# Fitting an antibody to a heavy metal-binding domain-containing protein

This site asked an antibody to accommodate charge and exposed hydrocarbon side by side. On the target, a heavy metal-binding domain-containing protein from Betaproteobacteria, a helix presented lysine, arginine and aspartate among nonpolar residues, next to a hydrophobic N-terminus.

Target sequence: MLLITTPALPEGLVVKKAWSLVSVTQAIQISRKTVAQSLGGLFTGTNDRDEFKEALRDLAAKAPAQANAITGIQSSSTSQQFANGTFLYLTLIGTPVFYEERKE

Starting antibody Fv: VH: EVQLVESGGGLIQPGGSLRLSCSASEFLIFTYPMTWVRQAPGKGLEWVSIIEFFDFTNYADSVKGRFSISRDDSRNTLYLQMNSLRAEDTAVYYCARLKEIFEPGDYSATPEIWGQGTMVTVSS VL: QSALTQPPSASGSPGQSVTISCTGTRSDPKILDYPSWYQQHPGKAPKLIISEVSKRPSGVPARFSGSKSGNRASLTVSGLQTEDEADYYCSSFILSLDQFVFGTGTKVTVL

In silico complex, binder last:
């Protein structure tokens, strides 16, 4: 599945169908890490299991079976303290589409 | 039809460097995750490296720090840069396109389309 | 050690059935949630013959079937033919590591 942050597809690909946006929110416990280390791991991919990669896979799982891409992916994050630890909430949204290669 | 063709194999001395190429036909290389798998003569299949969406990469422990996977979308080509080569890196190297399996709270992938391989021999 | 273990060889006569096991490491109870199987003839690339336990890709003969029970996946080749003589590998994606693993391989001989 093609996952991109731009609303438009790369040149040579044509949207044939689009669906309503999909979203996921993941809570990431950071009580063993600093906020900087947690954010660094999300964007550098230095962890054995990247929480950002996991969230993108969960976003893809919400897309209709016919979709072969999600466009316009946006992310936001916030931290919240609770009695049992500090949590980073990562939210992803995007638009599922079905694209084909342009003929000619 | 959908095809993958590896190239760049050959004979190299230990400590040398080599870059393998994998050219894709009939699909755009960046629309699928891709992997390298190797097979030493008379041995089984060994996973080497993966490149995923947003160019996330991972490596087998045996090659981590020496090998680098990348792709060039303008040339529709996957690369494996191999540095500090050792005799145990001698193998046929295959590239493969992955089929992804997305399930709620779960994920898997499977090498689905394979190239024919390119031989790398590391010998004095 | 490989996380997926196979017998080194298996054999059968033409028309018989051969079953190949793939045993997953107990340290990963999910290792065989989506196993795949590959056939490899000498000097050729591996070919996907079973994915997701039991799904056959288009063009794979129906005599190839897959199943699983517990930490063991099985490939069965029924109605064995001489062209089925090859090496067979199971494979899985280890989600916790974002890595693939291949089984140790099984050489099938047609007698």
């Amino acid at each position: 599945m093609l996952l991109i942050t731009t609303p438009a597809l790369p040149e040579g690909l044509v949207v044939k169908k689009a669906w309503s946006l999909v979203s996921v929110t993941q809570a990431i416990q950071i009580s063993r890490k600093t906020v900087a280390q947690s954010l660094g791991g999300l964007f550098t991919g230095t962890n054995d299991r990247d929480e950002f990669k996991e969230a993108l896979r969960d976003l893809a799982a919400k897309a209709p079976a016919q979709a072969n891409a999600i466009t316009g992916i946006q992310s936001s994050s916030t931290s919240q303290q609770f009695a049992n630890g500090t949590f980073l909430y990562l939210t992803l949204i995007g638009t599922p589409v079905f694209y084909e290669e342009r003929k000619e | 039809e959908v095809q993958l063709v590896e190239s760049g194999g050959g004979l190299i001395q230990p400590g040398g460097s080599l870059r393998l190429s994998c050219s894709a036909s009939e699909f755009l290389i960046f629309t699928y995750p891709m992997t390298w798998v190797r097979q030493a003569p008379g041995k089984g299949l060994e996973w080497v490296s993966i490149i995923e969406f947003f160019d996330f990469t991972n490596y087998a422990d045996s090659v981590k720090g020496r090998f680098s996977i990348s792709r060039d979308d303008s040339r529709n080509t996957l690369y494996l840069q191999m540095n500090s080569l050792r005799a145990e890196d001698t193998a046929v190297y295959y590239c493969a396109r992955l089929k992804e399996i997305f399930e709620p709270g779960d994920y898997s992938a499977t090498p689905e389309i394979w190239g024919q391989g390119t031989m790398v021999t590391v010998s004095s | 050690q490989s996380a997926l273990t196979q017998p080194p060889s298996a054999s059968g006569s033409p028309g018989q059935s051969v079953t190949i096991s793939c045993t997953g490491t107990r340290s990963d109870p999910k290792i065989l949630d989506y196993p795949s199987w590959y056939q490899q003839h000498p000097g050729k690339a591996p070919k996907l013959i079973i994915s997701e336990v039991s799904k056959r890709p288009s063009g794979v003969p129906a005599r190839f079937s897959g199943s699983k029970s517990g930490n063991r996946a099985s490939l069965t080749v029924s109605g064995l033919q001489t062209e089925d003589e090859a090496d067979y590998y199971c494979s899985s994606f280890i989600l916790s590591l974002d890595q693939f693993v291949f089984g140790t391989g099984t050489k099938v001989t047609v007698l």

All structures and effects on binding were computed, not measured. Binder residues carry H: or L: for the heavy or light chain, target residues have no prefix, and numbering is sequential along each chain.

In the starting model, H:Glu52 and L:Asp98 formed salt bridges with Lys53 and Arg57. Phenylalanines from CDR-H2 covered the surface around Leu56, CDR-H1 lay against Leu2, Pro10 and Leu13, and CDR-H3 reached from Met1 to the helix. Each variant was built on the best design so far, the incumbent, and compared with it.

## H:F102T and H:G105Q

My read on H:F102T with H:G105Q was a large loss in predicted affinity. H:Phe102 had lain against Met1, Arg57, Ala60 and Ala61, while H:Gly105 grazed Asp58. The variant could not be placed reliably. Threonine may have been too small to replace the ring, or glutamine too bulky for the glycine's place.

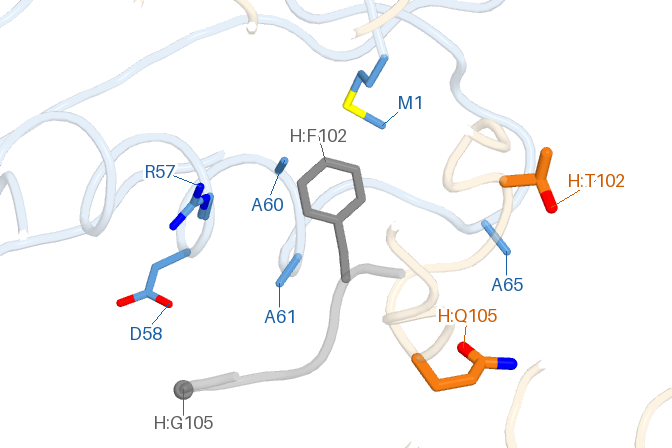
H:F102T and H:G105Q overlaid on the earlier pose near Met1, Arg57, Asp58 and Ala61, with old side chains gray, new ones orange and target residues blue. These views use one predicted model apiece and draw its polar contacts as dashes; only those that persist from model to model count as bonds in the text.

## H:P33A, H:S108T, L:K30R and L:L95Y

Introducing H:P33A, H:S108T, L:K30R and L:L95Y gave much looser predicted binding. L:Leu95 had brushed Arg57, and the others had made no persistent contact, yet the model no longer found a convincing complex. The contacts did not explain this, although crowding by tyrosine near Arg57 was one possibility.

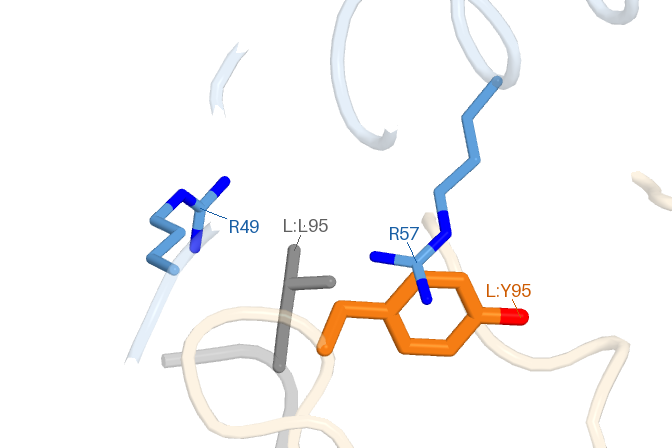
L:L95Y overlaid on the earlier pose, with Arg49 and Arg57.

## H:F102I and L:D98Q

Per the model, H:F102I with L:D98Q sharply lowered affinity. No dependable binding mode emerged. Isoleucine stayed hydrophobic but lacked the flat ring that had spanned Met1 and the helix, and glutamine removed the charge paired with Lys53 and Arg57. Either loss could have been responsible.

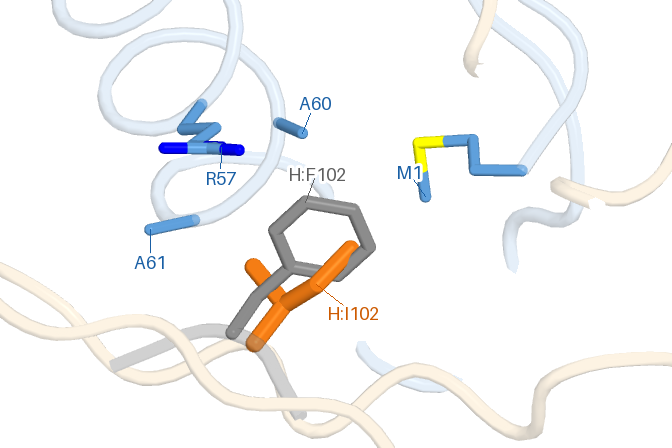
H:F102I superimposed on the earlier pose among Met1, Arg57, Ala60 and Ala61.

## H:P104L and L:F100L

The form carrying H:P104L and L:F100L was predicted to grip the target more tightly, and it became the incumbent. In CDR-H3, H:Pro104 had only skimmed Ala61, whereas leucine rested against Asp58. L:Leu100, like the phenylalanine before it, made no lasting contact, and elsewhere H:Phe54 lost touch with Thr5. The longer reach of H:Leu104 was the natural explanation, but the light-chain mutation may have helped indirectly.

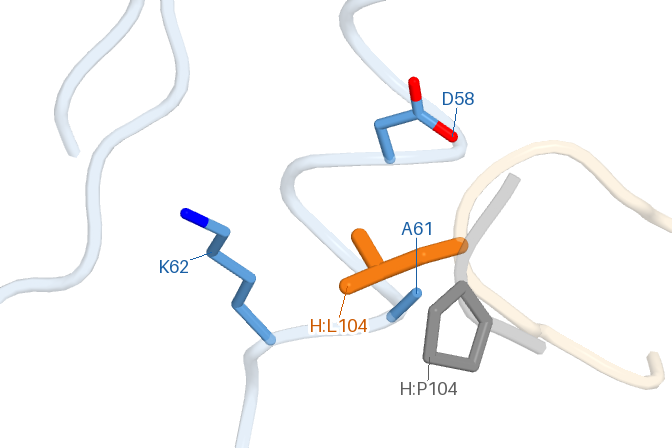
H:P104L beside Asp58, Ala61 and Lys62.

## H:L28W, H:T31F, H:E103W and H:Y107D

Against the incumbent, the variant with H:L28W, H:T31F, H:E103W and H:Y107D ranked far lower for predicted binding. Previously, H:Leu28 had met Leu13, H:Thr31 had met Leu2, H:Glu103 had grazed Asp58 and Ala61, and H:Tyr107 had leaned on Arg57. With no trustworthy pose, I could not separate the effect of the bulky new rings from that of losing the tyrosine.

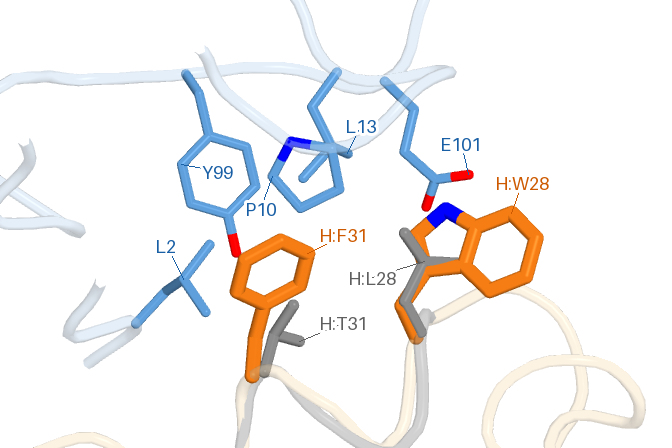
H:T31F and H:L28W overlaid on the earlier pose near Leu2, Pro10, Leu13 and Tyr99.

## H:L28I and H:E103Y

For modelled binding, H:L28I with H:E103Y was harmful. Isoleucine kept the Leu13 contact and added Glu101, while tyrosine stayed as marginal to Asp58 and Ala61 as glutamate had been. Nothing in those contacts accounted for the decline, a reminder that touching more of the target need not help.

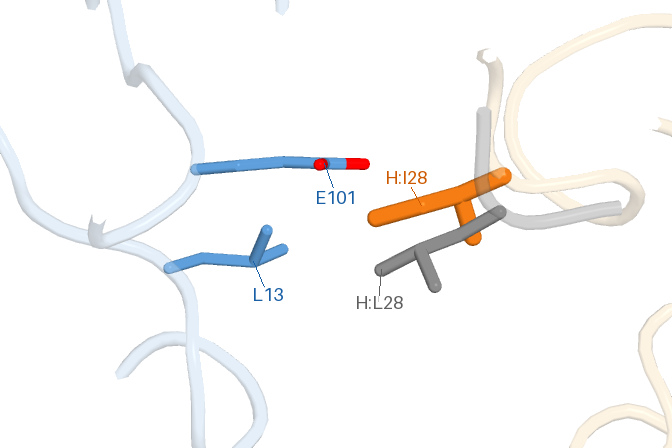
H:L28I with Leu13 and Glu101.

## H:F102L and H:G105P

I read H:F102L with H:G105P as a steep drop in computed affinity. In the incumbent, H:Phe102 bridged Met1 and the helix, and the backbone of H:Gly105 hydrogen-bonded to Asp58. The variant had no well-defined placement. Leucine offered no aromatic face, and proline both restricts the backbone and lacks an amide hydrogen, so either could have unseated CDR-H3.

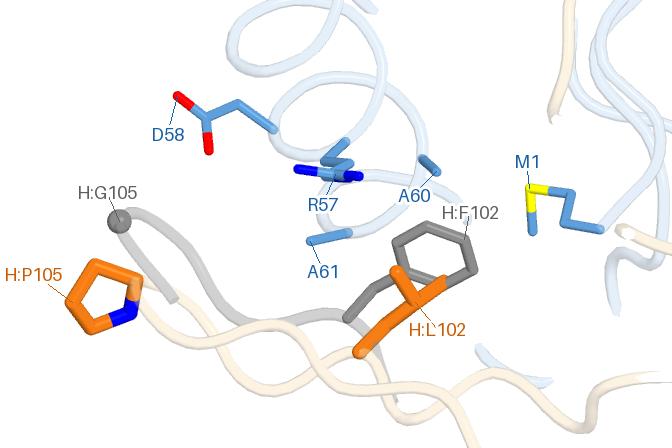
H:F102L and H:G105P with Met1, Arg57, Asp58, Ala60 and Ala61.

## H:T31M and L:F93Y

With H:T31M and L:F93Y introduced, predicted binding became much looser. H:Thr31 had sat against Leu2, and L:Phe93 had lightly touched Arg57. Both mutations added bulk where there may have been little room, but the resulting complex was too uncertain to show whether either was crowded.

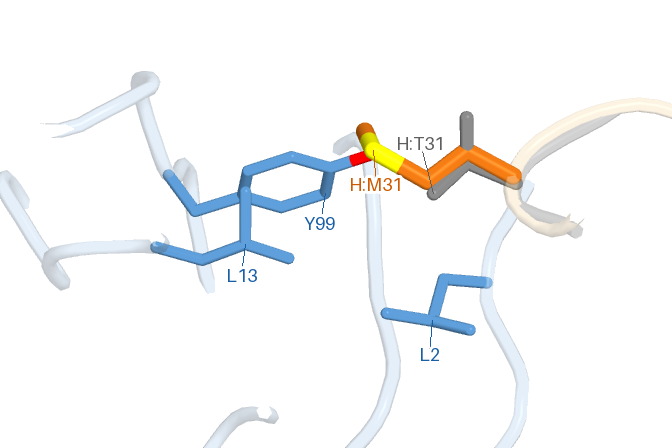
H:T31M superimposed on the earlier pose near Leu2, Leu13 and Tyr99.

## H:F30M and H:F102Y

According to the model, H:F30M with H:F102Y boosted affinity, and both were carried forward. Tyrosine preserved the ring's contacts with Met1, Arg57, Ala60 and Ala61. In CDR-H1, methionine kept Leu2 and exchanged Pro10 for Leu13. Alongside it, H:Leu28 moved from Leu13 to Tyr99 and Glu101, and H:Thr31 gained a backbone-to-backbone hydrogen bond with Met1. The flexible methionine plausibly let this loop settle better, though the two mutations were not tested apart.

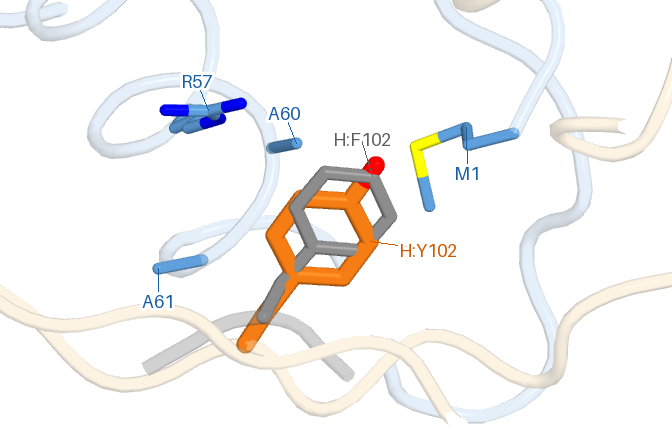
H:F102Y among Met1, Arg57, Ala60 and Ala61.

## H:N58S and H:E103K

The binder bearing H:N58S and H:E103K was expected to hold the target less tightly. Neither H:Asn58 nor its replacement engaged the target steadily, and H:Lys103 only grazed Asp58 and Ala61, as glutamate had. Despite the charge reversal, the contacts offered no explanation.

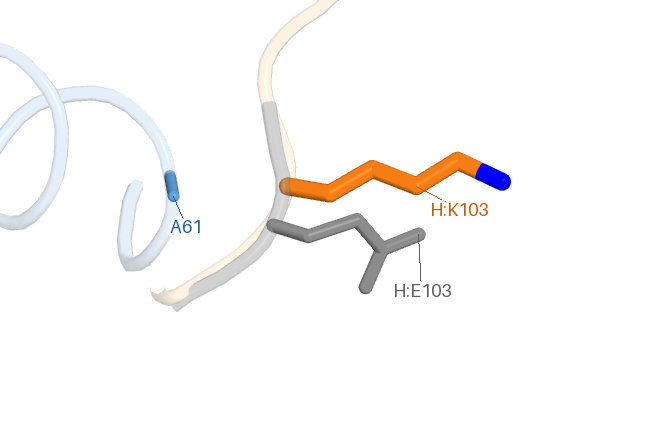
H:E103K beside Ala61.

## H:N58S and L:S96P

Benchmarked against the incumbent, H:N58S with L:S96P ranked about equally for predicted binding and was not adopted. H:Ser58 again made no stable contact. In CDR-L3, proline just reached Asn47, where serine had had no regular partner, and so faint a contact apparently counted for little.

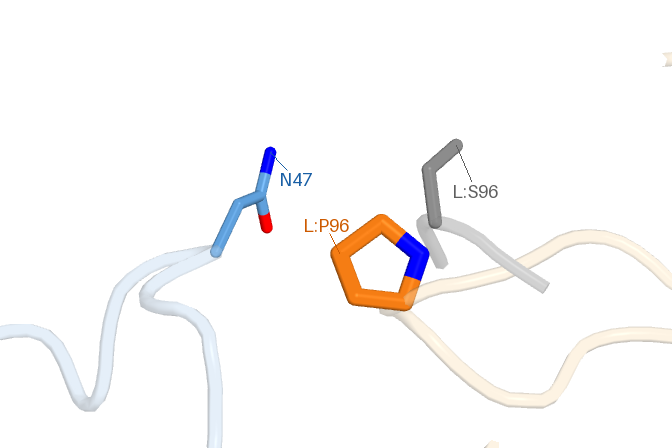
L:S96P beside Asn47.

## H:P33A, H:E103K, L:P29T and L:S96P

For computed binding, the combination of H:P33A, H:E103K, L:P29T and L:S96P was beneficial, and this variant became the incumbent. H:Ala33 and L:Thr29 had no steady target partners, just like the prolines they replaced. H:Lys103 still skimmed Asp58 and Ala61, and L:Pro96 brushed Asp48 and Arg49. The firmer new contact came from an unchanged residue, H:Leu104, against Ala61.

Removing and adding prolines may have adjusted the loops. Three of these mutations had appeared in rejected variants, which showed how little a group's outcome said about each member.

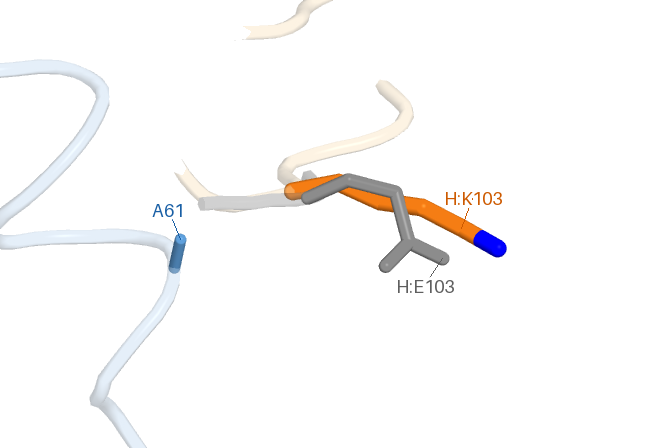
H:E103K and the target's Ala61.

## H:L28E and H:G105L

My reading of H:L28E with H:G105L was a severe loss of predicted affinity. H:Leu28 had rested on Tyr99 and Glu101, and H:Gly105 had held Asp58 through its backbone. The model could not dock the variant with confidence. Glutamate may have been repelled by Glu101, while leucine may have obstructed the close approach that glycine allowed.

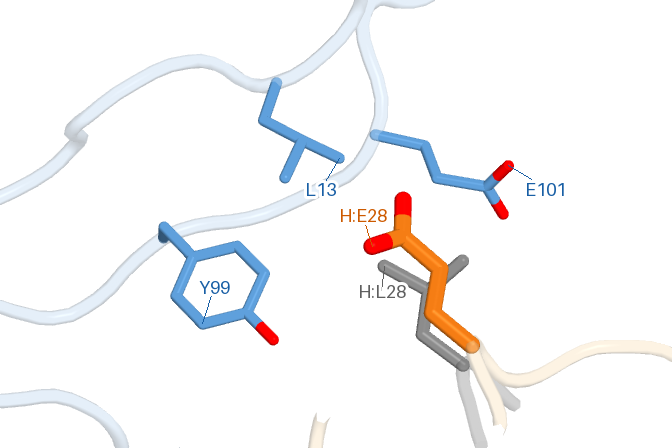
H:L28E overlaid on the earlier pose near Leu13, Tyr99 and Glu101.

## H:M30F and H:Y102F

Restoring both phenylalanines through H:M30F and H:Y102F loosened modelled binding. H:Phe30 returned from Leu13 to Pro10, H:Thr31 regained its packing with Leu2, and H:Leu28 lost Tyr99. H:Phe102 touched the same residues as the tyrosine. This supported the methionine and tyrosine pair in a second background. The visible changes again lay in CDR-H1, though a contribution from the hydroxyl could not be excluded.

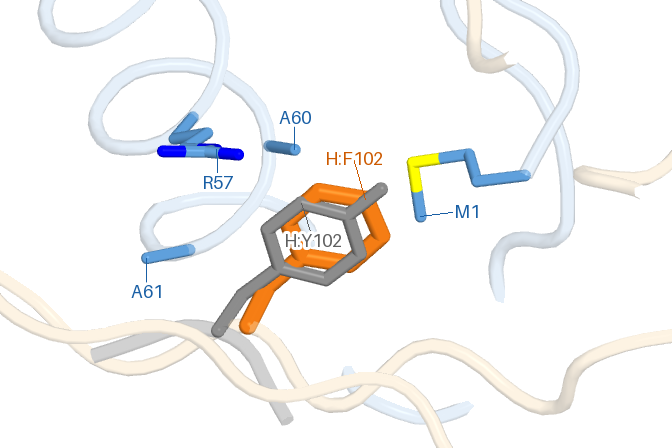
H:Y102F among Met1, Arg57, Ala60 and Ala61.

## H:L28I, H:T31D, H:E52L and L:L95P

Per the model, H:L28I, H:T31D, H:E52L and L:L95P together greatly reduced affinity. No credible complex remained. H:E52L removed the carboxylate that had paired with Lys53 and Arg57, making it an obvious suspect. However, H:Thr31 had hydrogen-bonded to Met1 and Tyr99, H:Leu28 had contacted Tyr99 and Glu101, and H:Glu52 shared Arg57 with a glancing L:Leu95, so any of the four could have contributed.

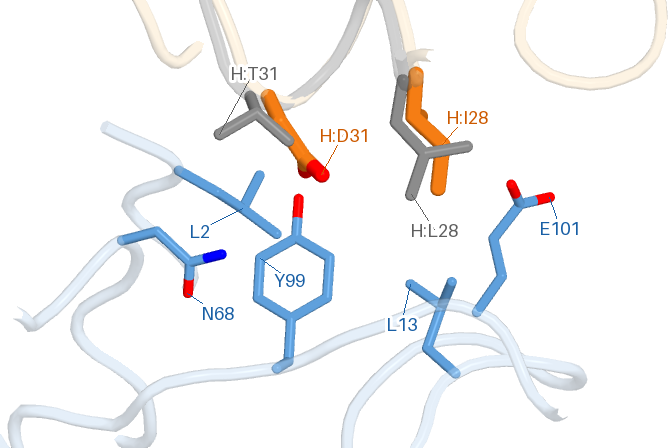
H:T31D and H:L28I superimposed on the earlier pose near Leu2, Leu13, Tyr99 and Glu101.

## H:F53L and L:D98A

The form with H:F53L and L:D98A had a far weaker predicted grip. H:Phe53 had occupied the middle of the site, against Leu3, Lys53, Leu56 and Arg57, and L:Asp98 had paired with the same lysine and arginine. The variant's position was unresolved, but it probably lost both cover for those long side chains and a counter-charge for their tips.

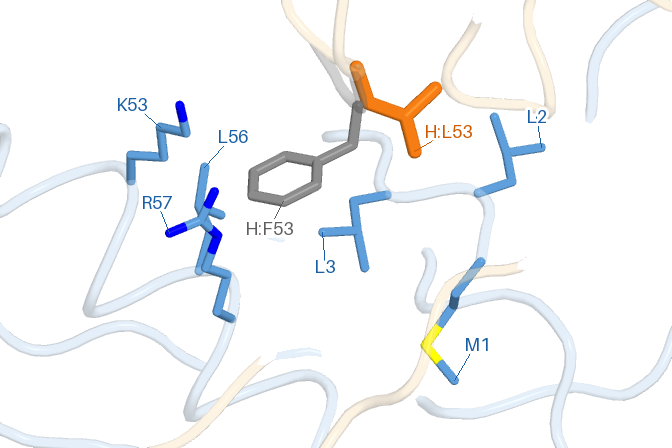
H:F53L with Leu3, Lys53, Leu56 and Arg57.

## H:F54D and H:L104R

Set against the incumbent, H:F54D with H:L104R ranked much lower for computed binding. H:Phe54 had covered Leu3 and Leu56, whereas aspartate found no lasting partner. H:Leu104 had fitted against Asp58, Ala61 and Lys62, whereas arginine brought a positive charge close to Lys62. H:Leu28 also lost Tyr99, and H:Phe53 lost Arg57. Both mutations seemed to trade useful nonpolar packing for a poorly placed charge.

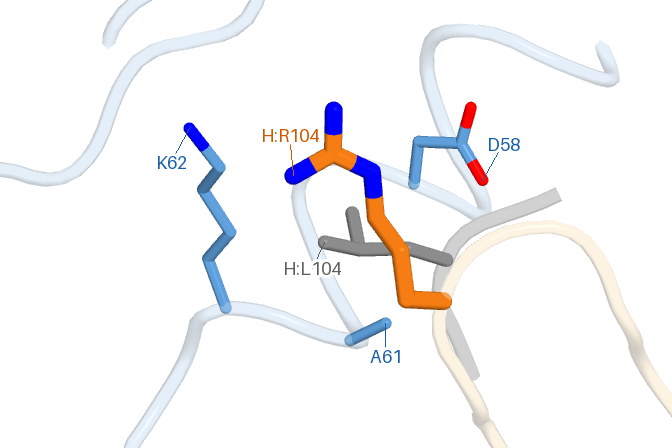
H:L104R with Asp58, Ala61 and Lys62.

## H:L104R and L:D98Y

For predicted binding, H:L104R with L:D98Y was very harmful. Arginine gave up the leucine's packing and only grazed Asp58 and Ala61. L:Tyr98 hydrogen-bonded to Glu54 and lay against Arg57, but the aspartate's salt bridges to Lys53 and Arg57 were gone. The new contacts apparently could not repay the combined losses.

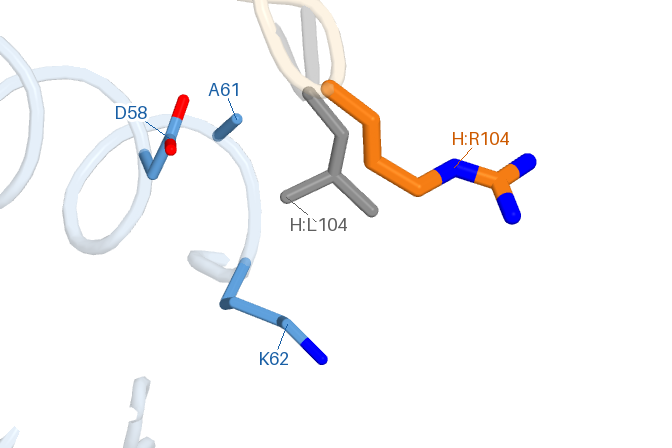
H:L104R near Asp58, Ala61 and Lys62.

## The final design and what the target wanted

The best design was the variant that added H:P33A, H:E103K, L:P29T and L:S96P to the retained H:P104L, L:F100L, H:F30M and H:F102Y. Its predicted binding was far better than that of the starting antibody, and its interface was modelled with confidence.

Final antibody Fv: VH: EVQLVESGGGLIQPGGSLRLSCSASEFLIMTYAMTWVRQAPGKGLEWVSIIEFFDFTNYADSVKGRFSISRDDSRNTLYLQMNSLRAEDTAVYYCARLKEIYKLGDYSATPEIWGQGTMVTVSS VL: QSALTQPPSASGSPGQSVTISCTGTRSDTKILDYPSWYQQHPGKAPKLIISEVSKRPSGVPARFSGSKSGNRASLTVSGLQTEDEADYYCSSFILPLDQLVFGTGTKVTVL

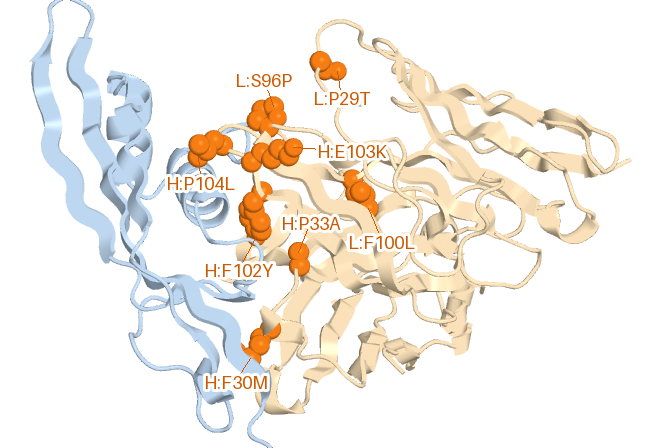
The final complex, with the target pale blue, the binder pale orange and side chains that differ from the start as orange spheres.

At the centre, the predictions favored carboxylates at H:Glu52 and L:Asp98 facing Lys53 and Arg57. Aromatic rings surrounded them, with H:Phe53 and H:Phe54 on Leu3 and Leu56, H:Phe56 on Lys53, and H:Tyr107 on Arg57. In CDR-H3 they favored an aromatic H:Tyr102 between Met1 and the helix, a nonpolar H:Leu104, and a small H:Gly105 with its backbone bonded to Asp58. In CDR-H1, the preferred arrangement had hydrophobic H:Leu28 on Tyr99 and Glu101 and flexible H:Met30 on Leu2 and Leu13. H:Thr31 joined H:Glu100 of CDR-H3 in holding the backbone of Met1.

The predictions disfavored variants that removed either central carboxylate, replaced H:Phe53, H:Phe54, H:Tyr107 or the ring at H:102 with something nonaromatic, enlarged H:Gly105 or H:Thr31, or put arginine at H:104 beside Lys62. Because every variant carried several mutations, these preferences remained inferences from combinations.